Interviewer: What surface of the target does this binder cover?

Designer: A patch of strands, loops and a short helical stretch on a WYL domain-containing protein from Herbaspirillum. The binder is an antibody Fv.

Interviewer: The target sequence is: MVSCYEITAESSPFTFLVWCAANDAQWFVSGVEIRHSTIGKLFPKRSLPGRYSSRPLALARGIHWCESVAYQLLEADVPEVPEEFVPPRARIIREMR

The starting antibody is: VH: QVQLQESGPGLVKPSETLSLTCTVSGFSMENRIFHWVRQAPGKGLEWLGVIFYNGNKNYNTPFTSRLTISVDTSKNQFSLKLSSVTAADTAVYYCARDVNGAHDHWGQGTLVTVSS VL: EIVLTQSPDFQSVTPKEKVTITCRASQSVSKSLHWYQQKPDQSPKLLIKHASESASGIPSRFSGSGSGTDFTLTINSLEAEDAATYYCQQTHGAPVTFGQGTKLEIK

Computed backbone of the complex, before any changes:
């Protein structure tokens, strides 16, 4: 079974979708999408490398990937994305049925 | 210094295609979002559409059959084509950059007149 | 489509007065509402982003407030150069929409 999570934040134009799956008791990010409020889907859905001991760890990886990619859109005059990105706004995480 | 500049013909005949180019400078188009907005003489602002640097785009509903927005990052340009124009398409056309939703820089605008 | 209704459509004002312009959205736009100034024969200029954040280089007399459906642009001490048309814009959802504009003139 694959769990899907929707991540939003106040004043952000982005919605992240993160799919987490398990194989042989290891969790991984089976999909990520970044959706923009006026464009829609920004990139094709893709999986991420890495295996994790728990679903929350896989989810955190998926969220951090999405946030690092979106950072450039939030900070137009910043020359590069930080190695580790911490968002300035509270996340709202909702598991999708 | 961030700049956007519209270019294209100022006069277009009815039923023909309006074609405009926005040239950007002072920043990389990578991971940037761009808009086209128009303003008929004496009227308010009307959003036409948006394009991401990779070509993903969205159009305002009335224009979906006539509008094409495209991007060429190698030329620092994005473009607008509006087919089958009428006098109702006479307007000043603006290109703009989007940073986190806000249009932080606009071109100077170019007047396009649709007339026989 | 999210409709933005500005009030007033037009206002003639005296320098040094406080001016308030409102923008009401037909549904919640959270804080994804922005304000622009447009002087005659010029392109729009960003004043306020995300309801209350001042854009770079904007005089402190301009401020914005609100969230959801009701938003306000305030000019605390009007200057002569503030004569312009002001637009609100939402980017919460497609299509992007603008208010109809508020024209300020100097008495």
């Amino acid at each position: 079974m694959v769990s899907c999570y929707e991540i939003t934040a106040e004043s952000s134009p982005f919605t992240f979708l993160v799919w987490c799956a398990a194989n042989d008791a290891q969790w991984f990010v089976s999909g990520v999408e970044i959706r923009h409020s006026t464009i829609g889907k920004l990139f094709p859905k893709r999986s991420l490398p890495g295996r994790y001991s728990s679903r929350p760890l896989a989810l955190a990886r998926g969220i951090h990937w999405c946030e690092s990619v979106a950072y450039q859109l939030l900070e137009a005059d910043v020359p590069e994305v930080p190695e580790e990105f911490v968002p300035p706004r509270a996340r709202i995480i909702r598991e999708m049925r | 210094q961030v700049q956007l500049q519209e270019s294209g013909p100022g006069l277009v005949k009815p039923s023909e295609t309006l074609s405009l180019t926005c040239t950007v400078s002072g920043f990389s188009m990578e991971n940037r979002i761009f808009h086209w907005v128009r303003q008929a003489p004496g009227k308010g602002l009307e959003w036409l559409g948006v394009i991401f640097y990779n070509g993903n785009k969205n159009y305002n509903t009335p224009f979906t059959s006539r509008l094409t927005i495209s991007v060429d990052t190698s030329k620092n340009q994005f473009s607008l084509k509006l087919s089958s124009v009428t006098a109702a398409d006479t307007a000043v056309y603006y290109c703009a950059r989007d940073v986190n939703g806000a249009h932080d820089h606009w071109g100077q605008g170019t007047l396009v007149t649709v007339s026989s | 489509e999210i409709v933005l209704t500005q009030s007033p459509d037009f206002q003639s004002v005296t320098p040094k007065e406080k001016v308030t312009i409102t923008c009401r959205a037909s549904q919640s736009v959270s804080k994804s509402l922005h304000w622009y100034q447009q002087k005659p024969d010029q392109s729009p200029k960003l004043l306020i982003k995300h309801a209350s954040e001042s854009a770079s280089g904007i005089p402190s007399r301009f401020s914005g407030s609100g969230s959801g459906t009701d938003f306000t642009l305030t000019i605390n001490s009007l200057e002569a150069e503030d004569a312009a048309t002001y637009y609100c814009q939402q980017t919460h959802g497609a299509p992007v929409t603008f208010g109809q504009g508020t024209k300020l003139e100097i008495k």

How should I read the comparisons?

Designer: Structures and outcomes alike are computed by a model, not measured. Each mutant is compared with the reference, the best design so far. Numbering is sequential along each chain, without an antibody scheme.

Interviewer: What does light-chain A94S do?

Designer: This CDR-L3 alanine rests against target T38 and shares a backbone hydrogen bond with target S37. With serine, predicted binding is about the same. The T38 contact stays, while the bond and the contact of heavy-chain F52 with target I39 disappear, apparently at little cost.

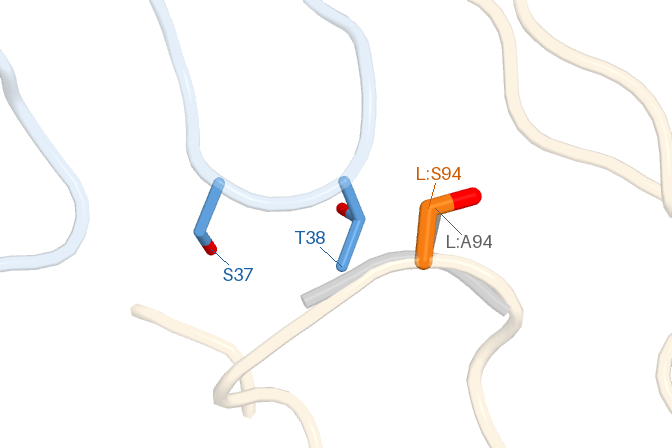
Light-chain A94S beside target S37 and T38, with the old side chain gray, the new one orange and target residues blue. Throughout, dashed lines are the polar contacts of just the one model drawn; the discussion ignores those that don't recur across predictions.

Interviewer: And heavy-chain N58W?

Designer: In CDR-H2, N58 hydrogen-bonds to the backbone of target T38 and touches I39. The mutant ranks far lower. The model cannot place it reliably, so I can only infer that tryptophan is too bulky for this polar contact.

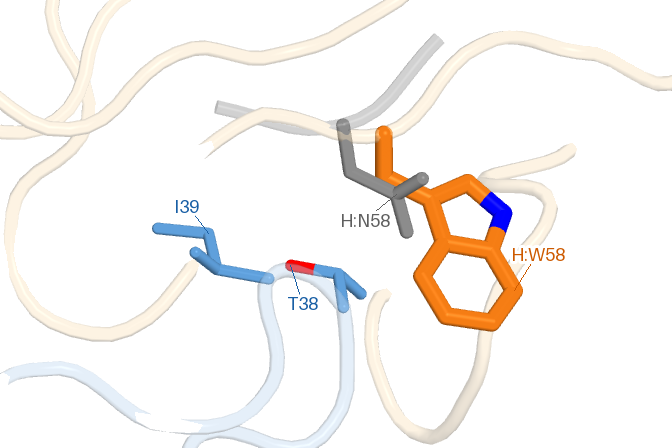
Heavy-chain N58W beside target T38 and I39.

Interviewer: What about heavy-chain N31G?

Designer: This CDR-H1 asparagine lies against target L73 in the helix. Glycine is favored by the calculation, and the mutant becomes the reference. G31 only grazes L73, but heavy-chain R97 gains a salt bridge to target D77. Added flexibility may let the loops settle differently.

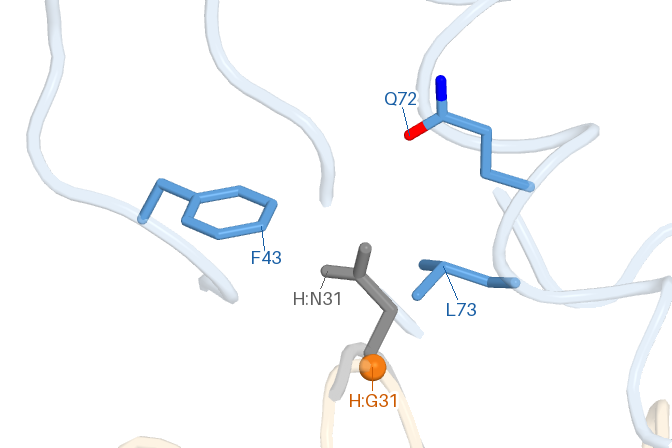
Heavy-chain N31G near target F43, Q72 and L73.

Interviewer: How does heavy-chain R32K with light-chain S30G fare?

Designer: R32 bonds to the backbone of target Q72 and contacts A76, while S30 brushes target E10 and S11. The pair ranks about level, so neither is kept. Lysine just reaches target L74, and glycine has no lasting contact, suggesting that the old interactions are dispensable.

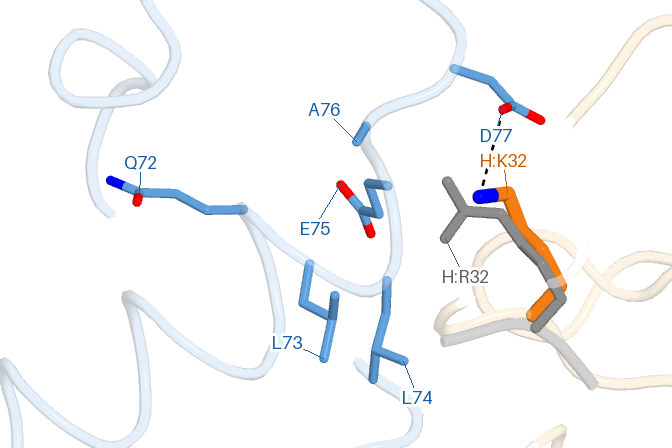
Heavy-chain R32K along target Q72 through D77.

Interviewer: And heavy-chain D98E with light-chain A94V?

Designer: D98, in CDR-H3, hardly reaches target H36, and A94 sits against target T38. Predicted binding is stronger, and both substitutions enter the reference. The longer glutamate hydrogen-bonds to H36, and valine keeps the T38 contact. Heavy-chain V50 also meets T38 now, and light-chain H50 meets target S11. Extra reach or fuller packing could be responsible, but neither substitution appears alone.

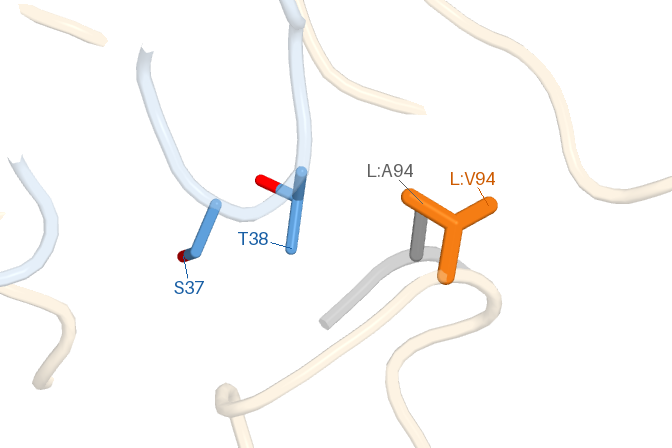
Light-chain A94V beside target S37 and T38.

Interviewer: What happens with heavy-chain F52V?

Designer: This CDR-H2 ring nestles among target I39, L42, F43 and L73. The mutant is far less likely to bind, by the model. Valine retains only I39, and heavy-chain V50 loses target T38. A small hydrophobic side chain probably cannot span this nonpolar cluster.

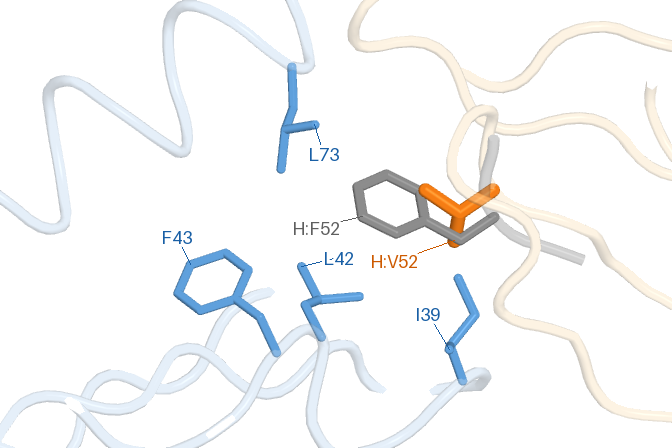
Heavy-chain F52V among target I39, L42, F43 and L73.

Interviewer: What of heavy-chain E98N with light-chain H50Q?

Designer: E98 bonds to target H36, and H50, in CDR-L2, leans on target S11. The ranking hardly moves, and the reference stands. Asparagine loses H36, while glutamine keeps S11. Heavy-chain N58 gains a bond to the backbone of target I39, and light-chain K31 meets S11. These gains may compensate, or the H36 bond may matter little.

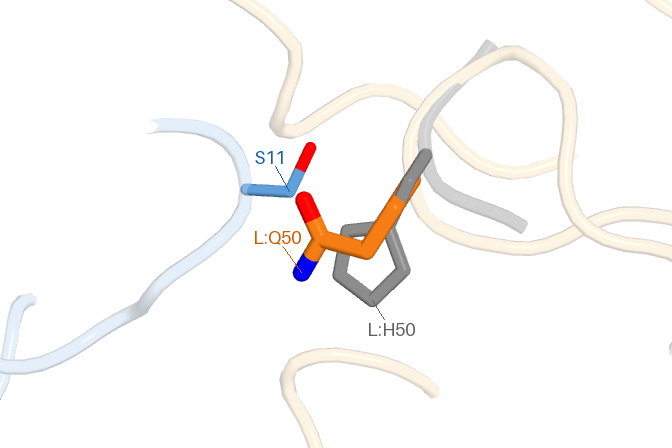
Light-chain H50Q beside target S11.

Interviewer: And heavy-chain G31V?

Designer: Glycine only skims target L73. The calculation has no clear preference, so glycine stays. Valine contacts target Q72 and L73, and heavy-chain E98 adds packing against target H36. Since valine does as well, flexibility alone is a doubtful explanation for N31G; removing asparagine may be what counts.

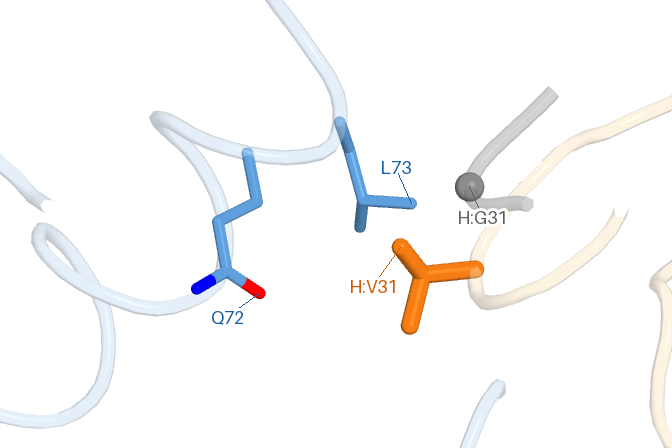
Heavy-chain G31V beside target Q72 and L73.

Interviewer: What does heavy-chain N58W do in this reference?

Designer: N58 still bonds to the backbone of target T38. Predicted binding is far weaker with tryptophan. Again there is no trustworthy placement to inspect, but the repeat suggests that the problem is local to this position.

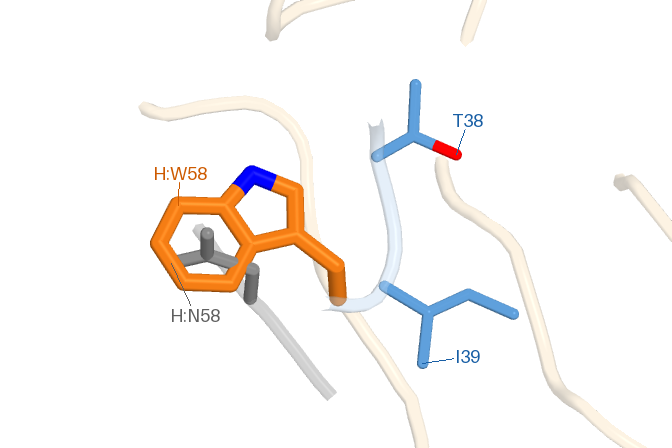
Heavy-chain N58W with target T38 and I39.

Interviewer: How about heavy-chain R32N?

Designer: Here the CDR-H1 arginine bonds to the backbone of target L73 and lies against L74. The mutant ranks about the same and is not kept. Asparagine merely brushes target Q72. As with lysine, losing arginine's contacts seems to cost little.

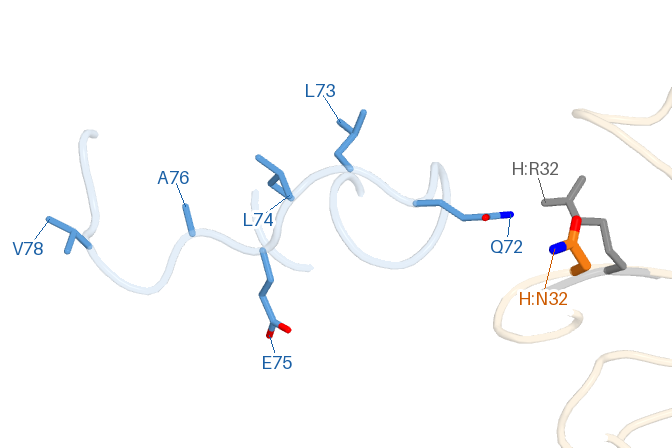
Heavy-chain R32N near target Q72 through A76 and V78.

Interviewer: And heavy-chain G101P?

Designer: This CDR-H3 glycine makes glancing contact with target P13. Proline is disfavored by the calculation. It sits more fully against P13, so contacts do not explain the result. Its ring may restrict a backbone shape that the loop needs.

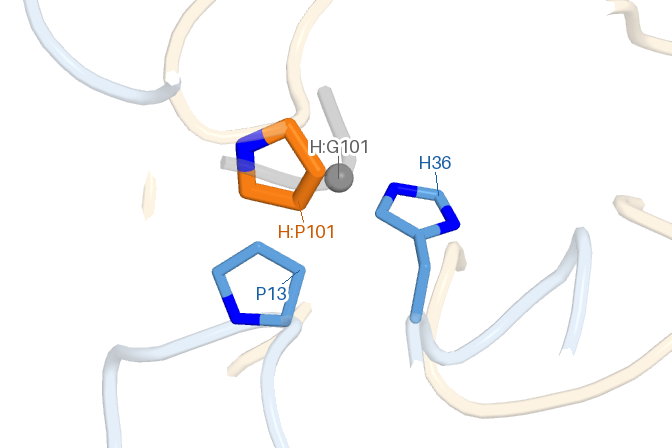
Heavy-chain G101P near target P13 and H36.

Interviewer: What comes of heavy-chain N54D?

Designer: N54, in CDR-H2, hydrogen-bonds to the backbone of target L42. The mutant ranks lower. Aspartate scarcely contacts L42, and heavy-chain N56 loses its own bond there. Asparagine can donate a hydrogen bond to a backbone carbonyl and charged aspartate cannot, which plausibly explains the drop.

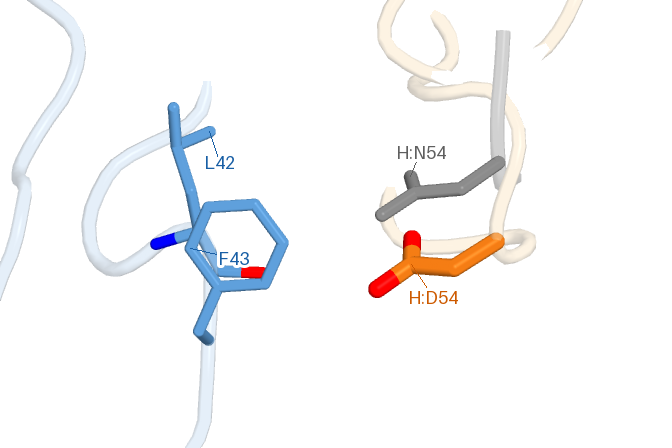
Heavy-chain N54D beside target L42 and F43.

Interviewer: And its neighbor, heavy-chain Y53L?

Designer: Tyrosine only grazes target F43. With leucine, predicted binding is weaker. It makes no consistent contact, although light-chain E53 gains a hydrogen bond to target S11. The contacts explain little; perhaps the ring supports the shape of CDR-H2.

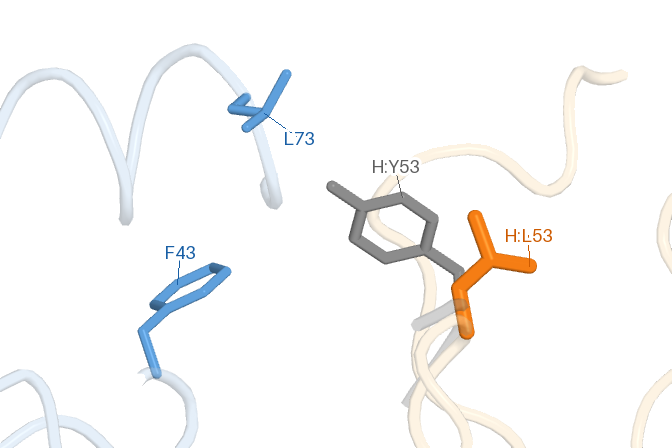
Heavy-chain Y53L near target F43 and L73.

Interviewer: What does heavy-chain R97Y change?

Designer: In this reference, the CDR-H3 arginine has only marginal contact with target D77. The mutant is about as likely to bind, by the model, and arginine stays. Tyrosine finds no stable partner, while heavy-chain I33 picks up target F14. The charge appears unnecessary.

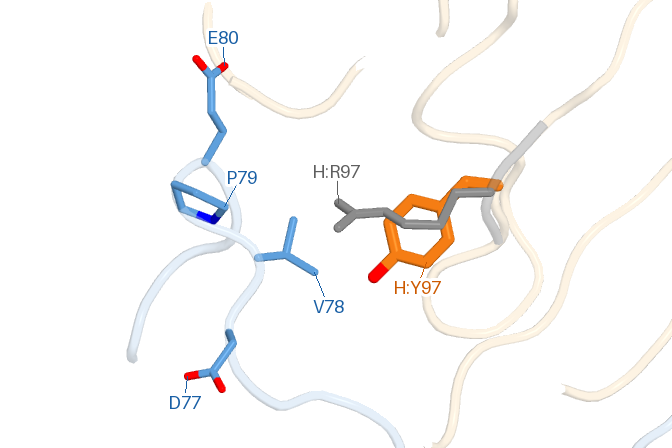
Heavy-chain R97Y near target D77 through E80.

Interviewer: And heavy-chain N56A?

Designer: This CDR-H2 asparagine bonds to the backbone of target K41 and L42. The mutant ranks higher and becomes the reference. Alanine only skims target I39 and K41, but heavy-chain E30, I33 and F52 gain contacts with target L73, F14 and L74, respectively. A smaller side chain may permit packing that outweighs the lost bonds.

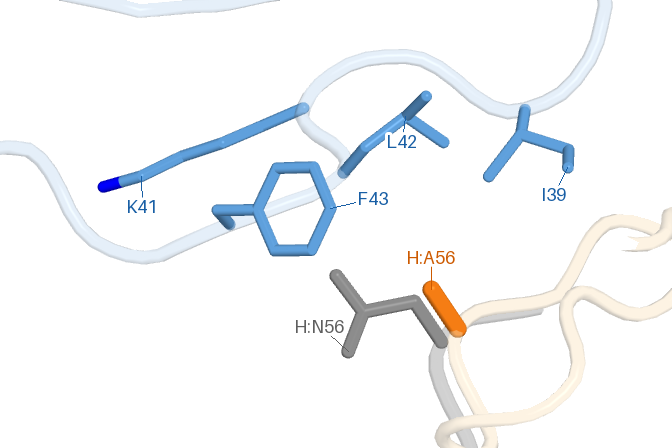
Heavy-chain N56A near target I39, K41, L42 and F43.

Interviewer: Which design ranks highest overall?

Designer: The one carrying heavy-chain N31G, N56A and D98E with light-chain A94V. It ranks far higher than the start, and its interface is predicted with confidence.

Its sequence is: VH: QVQLQESGPGLVKPSETLSLTCTVSGFSMEGRIFHWVRQAPGKGLEWLGVIFYNGAKNYNTPFTSRLTISVDTSKNQFSLKLSSVTAADTAVYYCAREVNGAHDHWGQGTLVTVSS VL: EIVLTQSPDFQSVTPKEKVTITCRASQSVSKSLHWYQQKPDQSPKLLIKHASESASGIPSRFSGSGSGTDFTLTINSLEAEDAATYYCQQTHGVPVTFGQGTKLEIK

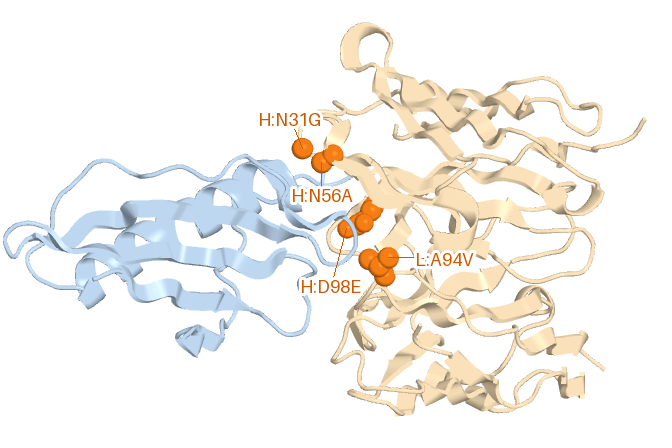
The whole final complex, with the target pale blue, the binder pale orange and side chains that differ from the start as orange spheres.

Interviewer: So what does this target want from a binder?

Designer: The predictions chiefly favor a well-fitted heavy-chain CDR-H2: an aromatic ring at 52 against target L42, F43 and the helix, asparagines at 54 and 58 bonding to the target backbone, tyrosine at 53, and a small residue at 56. They also favor heavy-chain glycine or valine at 31, and the combination of heavy-chain E98 by target H36 with light-chain V94 on target T38. The heavy-chain arginines at 32 and 97 look replaceable. In the heavy chain, the predictions argue against shrinking 52, leucine at 53, a negative charge at 54, great bulk at 58 and proline at 101.